# Mutating a minibinder against PncC

Target, nicotinamide-nucleotide amidohydrolase PncC: MPEHPLARRVYELFTRRGHTLATAESCTGGLIGHLVTSVPGSSEYYIGGIIAYSNAVKRDVLGVPEELLRAVGAVSPECAEAMARGVRALLKTDYAVATTGIAGPGGGTPTKPVGLVYIACAGPEGTVVEEHRFRGDRWENIAQAAEAALHLLLRVAGE

Starting minibinder, 64 residues: GKSRAFEIAKKQAHKHSDAEIIKLKGQFLDKNRERIRVIVEFENGRRFAYILNKKGEVLEEREL

Predicted structure:
Amino acid sequence: MPEHPLARRVYELFTRRGHTLATAESCTGGLIGHLVTSVPGSSEYYIGGIIAYSNAVKRDVLGVPEELLRAVGAVSPECAEAMARGVRALLKTDYAVATTGIAGPGGGTPTKPVGLVYIACAGPEGTVVEEHRFRGDRWENIAQAAEAALHLLLRVAGE
Amino acid sequence: GKSRAFEIAKKQAHKHSDAEIIKLKGQFLDKNRERIRVIVEFENGRRFAYILNKKGEVLEEREL
């Protein structure tokens, strides 16, 4: 498995700073964790991740409130934030990233179209959430979401 | 929450541009979640920053 360039940058930042990372992935299906572990030595900073593909896992493992899921749904900035904060607390890391969205080809609605993805990064100074609308096929959307999560992580943790 | 803040920010930003919005970024400024900063990015490269209170009122608008 070839090493991903963004994952190399994350490795260098986190090992230099002595910080730790966790991931909570829905639509990316574990791809962020895969990219992170593509760098030999990633166990020095990457604690682990939860693939929260169902609302039950978001609720029961990550602690996303059921009322949040009912009010705004899993594909929402509130859910992405709750997932990132939840996995950060669960795994006791300095930073966490989370993804939730609609990779396609189906699953979209008029208000939540295919390609809509929320990405959150939780850290000691708070949580940043991004909303993206990716325009690729299912695989391209998953890949773009995972890369956007690593970019957000580098911005948040690198400051 | 953030869903409402994002929708308000999109509406405000569209007063300045008909281009497609490709990205939003939101972060609470206070531990008690009283204010949120939302950055709206258009496909034409224009970006607008908003600070909103919990009532959804726009406290500040700035093009970046």

The site on PncC combines an exposed strand, Val128 to Arg133, with a helix carrying Pro77, Glu78 and Glu81. The binder's first strand pairs with the target strand through backbone hydrogen bonds from binder Leu24 and Gly26, while its first helix lies against target Pro77. All structures and binding outcomes here are computational predictions, not measurements.

Each variant is made from and compared with the incumbent, the best design so far.

## Lys23→Tyr

Q: Does Lys23→Tyr leave binding unchanged?

A: No, predicted binding goes down, and the starting design remains the incumbent. On the binder's first strand, Lys23 rests against target Glu130 and His132 and forms a salt bridge with Glu130. Tyrosine touches both but replaces the bridge with a hydrogen bond. Losing the charge pair may explain the decline, which comes despite new bonds from binder Glu20 and Ile22 to target Arg133.

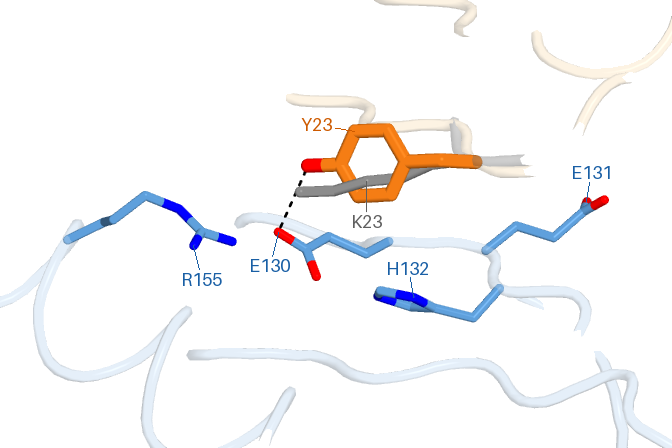
Lys23→Tyr, with the old side chain in gray, the new one in orange, and target Glu130, Glu131, His132 and Arg155 in blue. Dashes in these pictures mark polar contacts in a single prediction; the text follows the consensus of the predictions, so the two can differ.

## Lys25→Trp

Q: Is Lys25→Trp tolerated without loss of affinity?

A: No, much of the predicted affinity is lost, and the mutation is dropped. Binder Lys25, on the same strand, lies against target Val128 and Glu130, close to the like charge of Arg155. Tryptophan keeps both contacts and removes that charge, although binder Glu7 now sits near target Glu131, another like-charged pair. The large ring may fit poorly beside the paired strands.

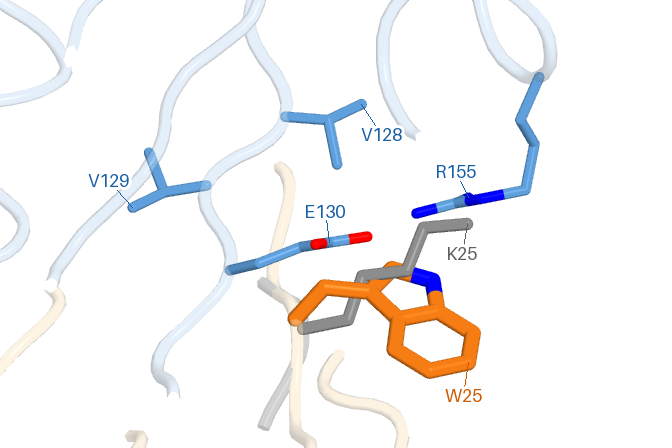
Lys25→Trp beside target Val128, Val129, Glu130 and Arg155.

## Leu24→Trp

Q: What does Leu24→Trp do to target engagement?

A: Engagement is predicted to be far weaker, so leucine stays. Binder Leu24 meets target Glu131 with both its side chain and a backbone hydrogen bond. The tryptophan variant cannot be placed reliably, so its contacts are unknown. Its bulk plausibly disturbs the strand pairing or the binder's own fold.

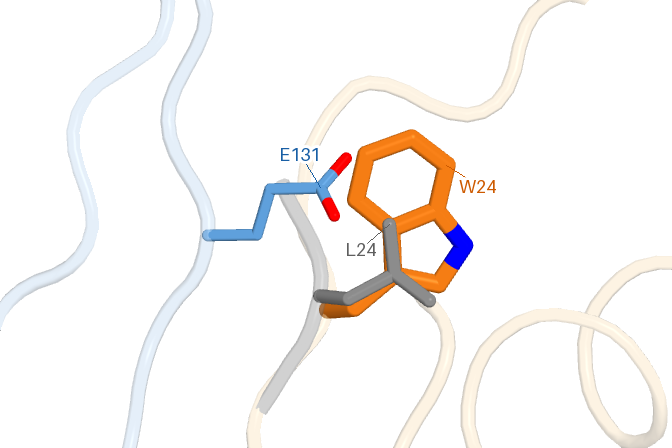
Leu24→Trp beside target Glu131.

## Gly26→Tyr

Q: Is the Gly26→Tyr variant worth pursuing for binding?

A: No, it is predicted to bind worse and is set aside. The backbone hydrogen bond to target Val129 survives, but the added ring finds no contact of its own. Elsewhere, binder Lys2 and Ile22 gain contacts, while binder Arg33 loses its salt bridge with target Glu81. Making room for tyrosine may shift the binder unfavorably.

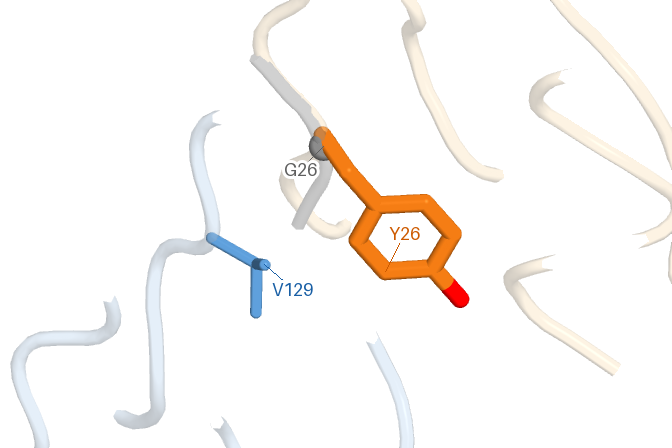
Gly26→Tyr beside target Val129.

## Phe6→Val

Q: Does Phe6→Val tend to improve or spoil binding?

A: It spoils predicted binding severely, and the incumbent stands. From the binder's first helix, Phe6 reaches target Pro77, Tyr118 and Glu131, linking the helical and strand parts of the site. Valine yields no dependable binding arrangement. Although hydrophobic, it is probably too short to span this surface.

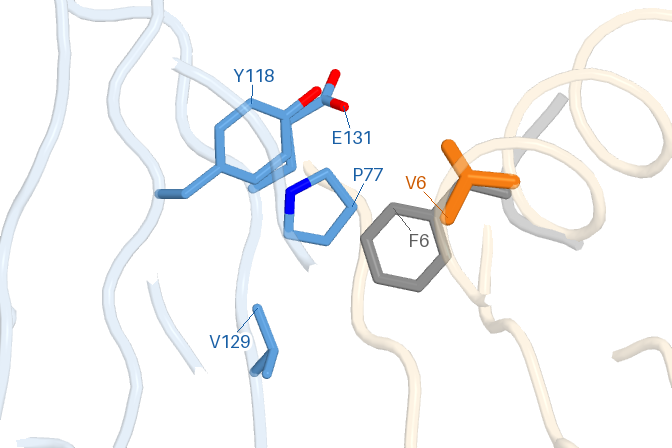
Phe6→Val among target Pro77, Tyr118, Val129 and Glu131.

## Lys25→Val

Q: Does Lys25→Val leave binding unchanged?

A: No, predicted binding rises greatly, and this variant becomes the incumbent. Valine keeps the contact with target Glu130, gives up Val128 and places no positive charge near Arg155. Charge relief cannot be the whole explanation, because tryptophan offers it too. Valine is also compact and β-branched, a shape that favors strands and may steady the binder's pairing edge.

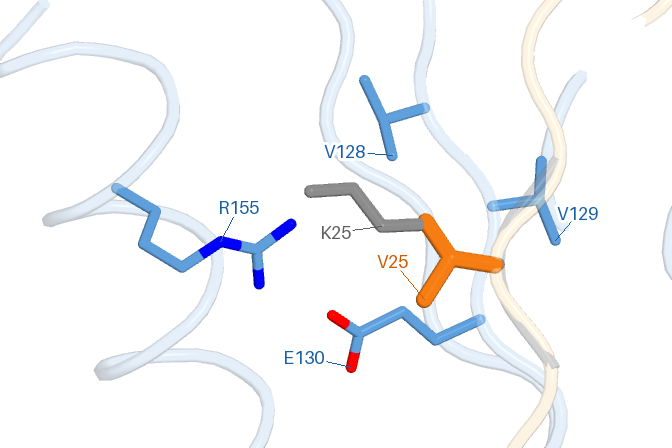
Lys25→Val beside target Val128, Val129, Glu130 and Arg155.

## Glu20→Asn

Q: Is Glu20→Asn tolerated without loss of affinity?

A: Yes, predicted affinity is about the same, and the incumbent keeps Glu20. This binder loop residue forms a salt bridge with target Arg135, which asparagine only grazes. Binder Lys23 also loses its packing and salt bridge with target Glu130. Neither bridge appears essential in this design.

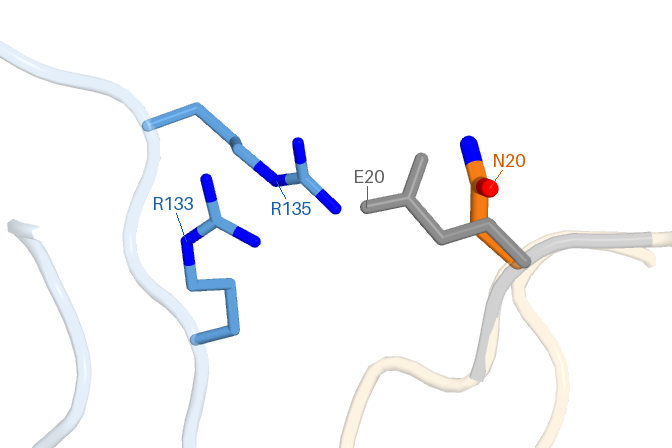
Glu20→Asn near target Arg133 and Arg135.

## Phe6→Gln

Q: What consequence does Phe6→Gln have for target engagement?

A: Far weaker engagement is predicted, so phenylalanine stays. Without the ring against target Pro77, Tyr118 and Glu131, the binder's placement again becomes uncertain. Glutamine is longer than valine but polar and flexible, which suggests that reach cannot substitute for a broad nonpolar face.

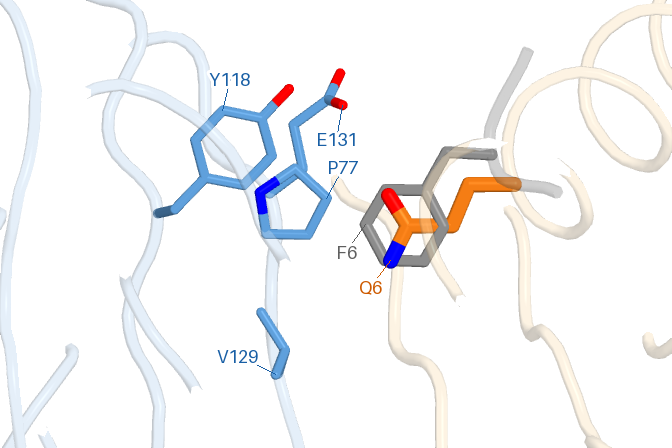
Phe6→Gln among target Pro77, Tyr118, Val129 and Glu131.

## Val25→Tyr

Q: Is the Val25→Tyr variant worth pursuing for binding?

A: No, its modelled binding is far worse, and Val25 is retained. Tyrosine touches target Val128 as well as Glu130, whereas valine touches only Glu130, so the contacts alone do not explain the loss. Taken with tryptophan, the result suggests that large aromatics fit this strand position poorly.

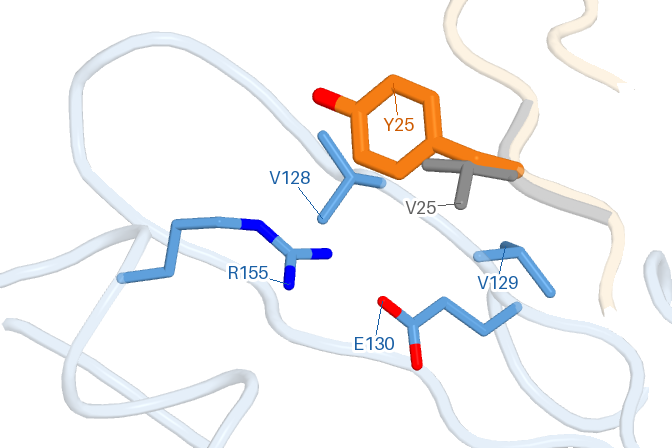
Val25→Tyr beside target Val128, Val129, Glu130 and Arg155.

## Glu20→Ile

Q: Would Glu20→Ile tend to improve or spoil binding?

A: It is predicted to spoil binding badly and is discarded. Isoleucine gives up the salt bridge with target Arg135, but so does the tolerated asparagine. Here, however, binder Lys2 also loses its contacts with target Pro77 and Val129 and its backbone hydrogen bond to Glu78. A branched hydrophobic residue may distort the loop and change how the whole binder sits.

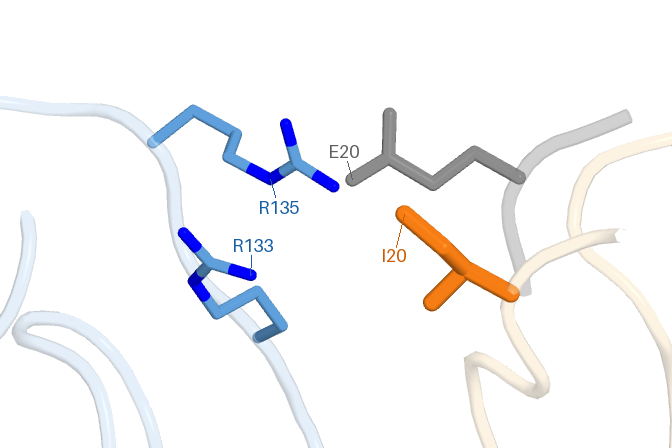
Glu20→Ile near target Arg133 and Arg135.

## Gly1→Lys

Q: Does Gly1→Lys leave binding unchanged?

A: No, computed binding falls sharply, so glycine stays. The binder's first residue only brushes target Glu78 in either form, and lysine makes no salt bridge despite its complementary charge. The contacts do not account for this result.

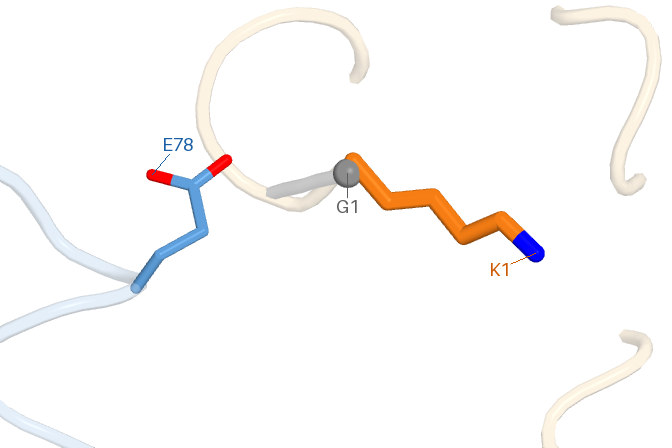
Gly1→Lys near target Glu78.

## Lys2→Met

Q: Is Lys2→Met tolerated without loss of affinity?

A: Yes, and predicted affinity even improves, so the new incumbent carries Met2 along with Val25. At the start of the binder's first helix, methionine preserves lysine's packing against target Pro77 and Val129 and the backbone hydrogen bond to Glu78. The salt bridge with target Glu81 disappears. A flexible hydrophobic side chain probably suits the two nonpolar neighbors well enough to outweigh that loss.

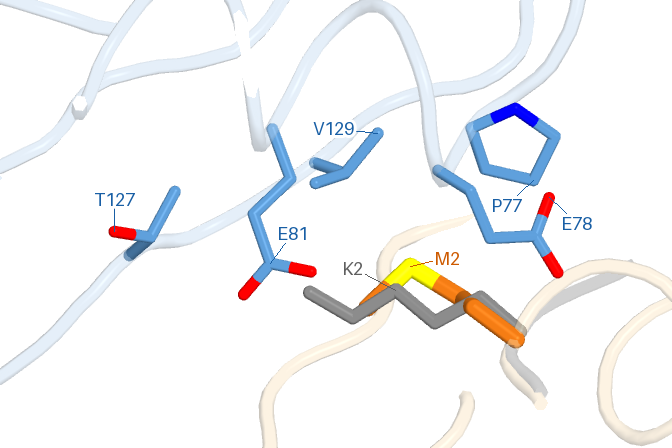
Lys2→Met among target Pro77, Glu78, Glu81, Thr127 and Val129.

## Ile22→Asn

Q: What do you predict for target engagement after Ile22→Asn?

A: Essentially no change is expected, and the incumbent keeps isoleucine. At this binder strand position, both residues make only glancing contact with target Glu131, His132 and Arg133. The side chain seems to contribute little to the interface, whether nonpolar or polar.

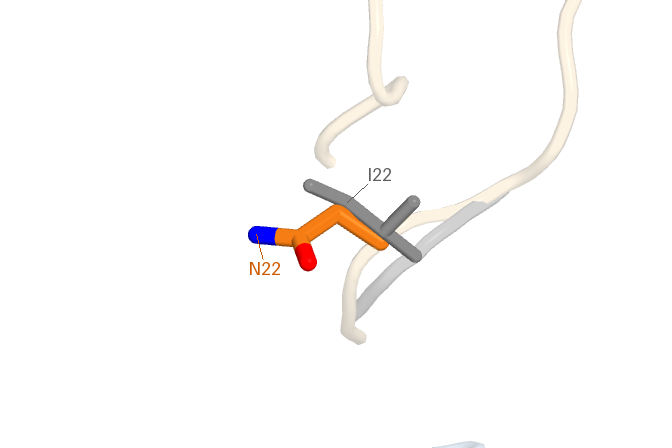
Ile22→Asn, with no target residue close enough to be drawn.

## Phe6→His

Q: Is the Phe6→His variant worth pursuing for binding?

A: No, it is predicted to bind far worse, and Phe6 remains. Histidine still touches target Pro77 and gains a hydrogen bond to Glu131, but loses the packing against Tyr118 and Glu131. A smaller, polar ring apparently cannot replace phenylalanine's nonpolar surface, consistent with the valine and glutamine results.

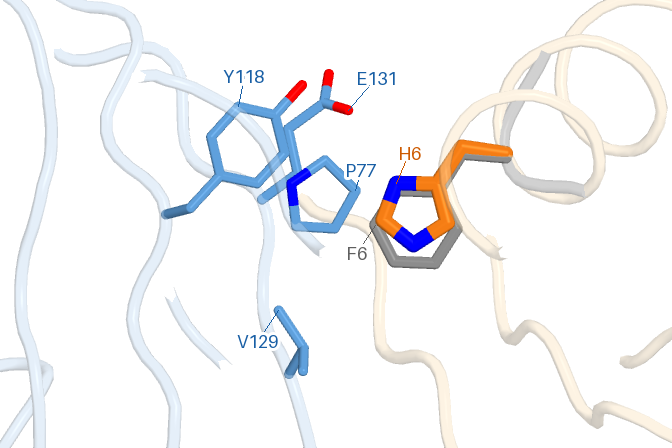
Phe6→His among target Pro77, Tyr118, Val129 and Glu131.

## Leu24→Ile

Q: Does Leu24→Ile tend to improve or spoil binding?

A: It seems to do neither in the prediction, so leucine stays. Isoleucine preserves both the backbone hydrogen bond and the side-chain contact with target Glu131. Set beside the tryptophan result, this suggests that size matters more here than where the side chain branches.

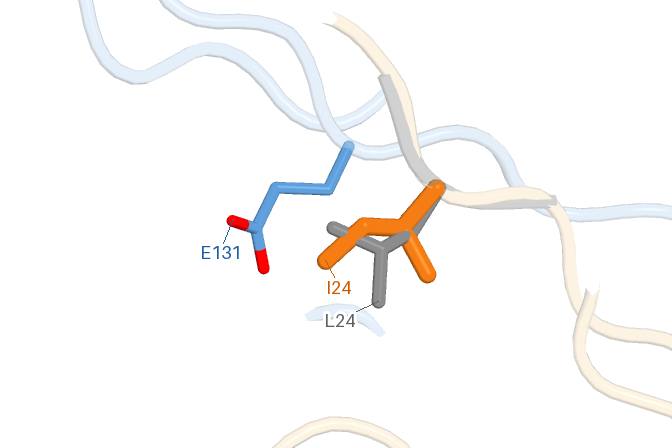
Leu24→Ile beside target Glu131.

## Ser3→Arg

Q: Does Ser3→Arg leave binding unchanged?

A: No, predicted binding goes down, and serine is kept. In the binder's first helix, Ser3 touches target Pro77 and hydrogen-bonds to Glu78 through both backbone and side chain. Arginine retains the Pro77 contact and backbone bond and reaches target Val72, but loses the side-chain bond without forming a salt bridge. Serine's short hydroxyl is probably better placed for Glu78 than a long, charged side chain.

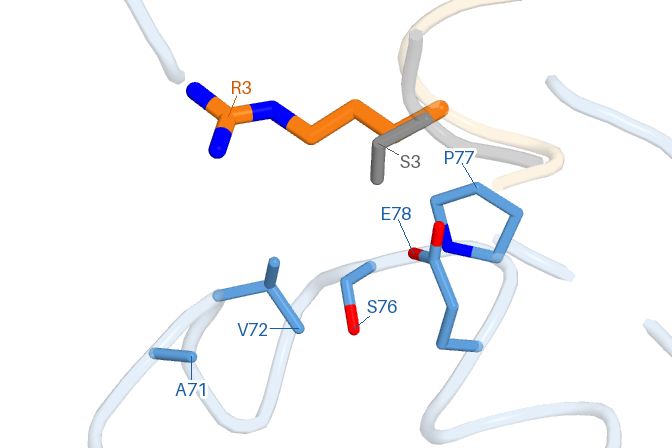
Ser3→Arg near target Ala71, Val72, Ser76, Pro77 and Glu78.

## The resulting design

The best design overall is Lys2→Met/Lys25→Val, which has a confidently modelled interface and is predicted to bind far better than the start.

Final sequence: GMSRAFEIAKKQAHKHSDAEIIKLVGQFLDKNRERIRVIVEFENGRRFAYILNKKGEVLEEREL

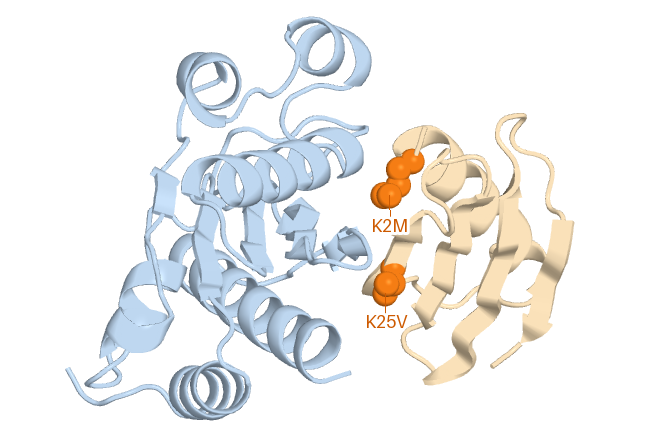
The final complex, with the target in pale blue, the binder in pale orange and the Lys2→Met/Lys25→Val side chains as orange spheres.

## What PncC wants from a binder

The predictions favor a binder strand that pairs with target Glu131 and Val129 through the backbones of positions 24 and 26. The preferred binder residues are leucine or isoleucine at 24, compact, uncharged valine at 25, and glycine over tyrosine at 26. Every large aromatic tried from 23 through 26 lowers predicted binding.

On the binder helix, they favor phenylalanine at 6 against target Pro77, Tyr118 and Glu131, and disfavor smaller or more polar replacements. Hydrophobic methionine suits position 2, beside target Pro77 and Val129, and a short hydrogen-bonding serine suits position 3, beside target Glu78. Glycine fares much better than lysine at position 1.

At the margin, binder positions 20 and 22 accept asparagine, but isoleucine at 20 is best avoided. Salt bridges to target Glu81 from position 2 and to target Arg135 from position 20 appear dispensable. Overall, the predictions favor strand pairing and well-fitted nonpolar contact over added bulk or added positive charge.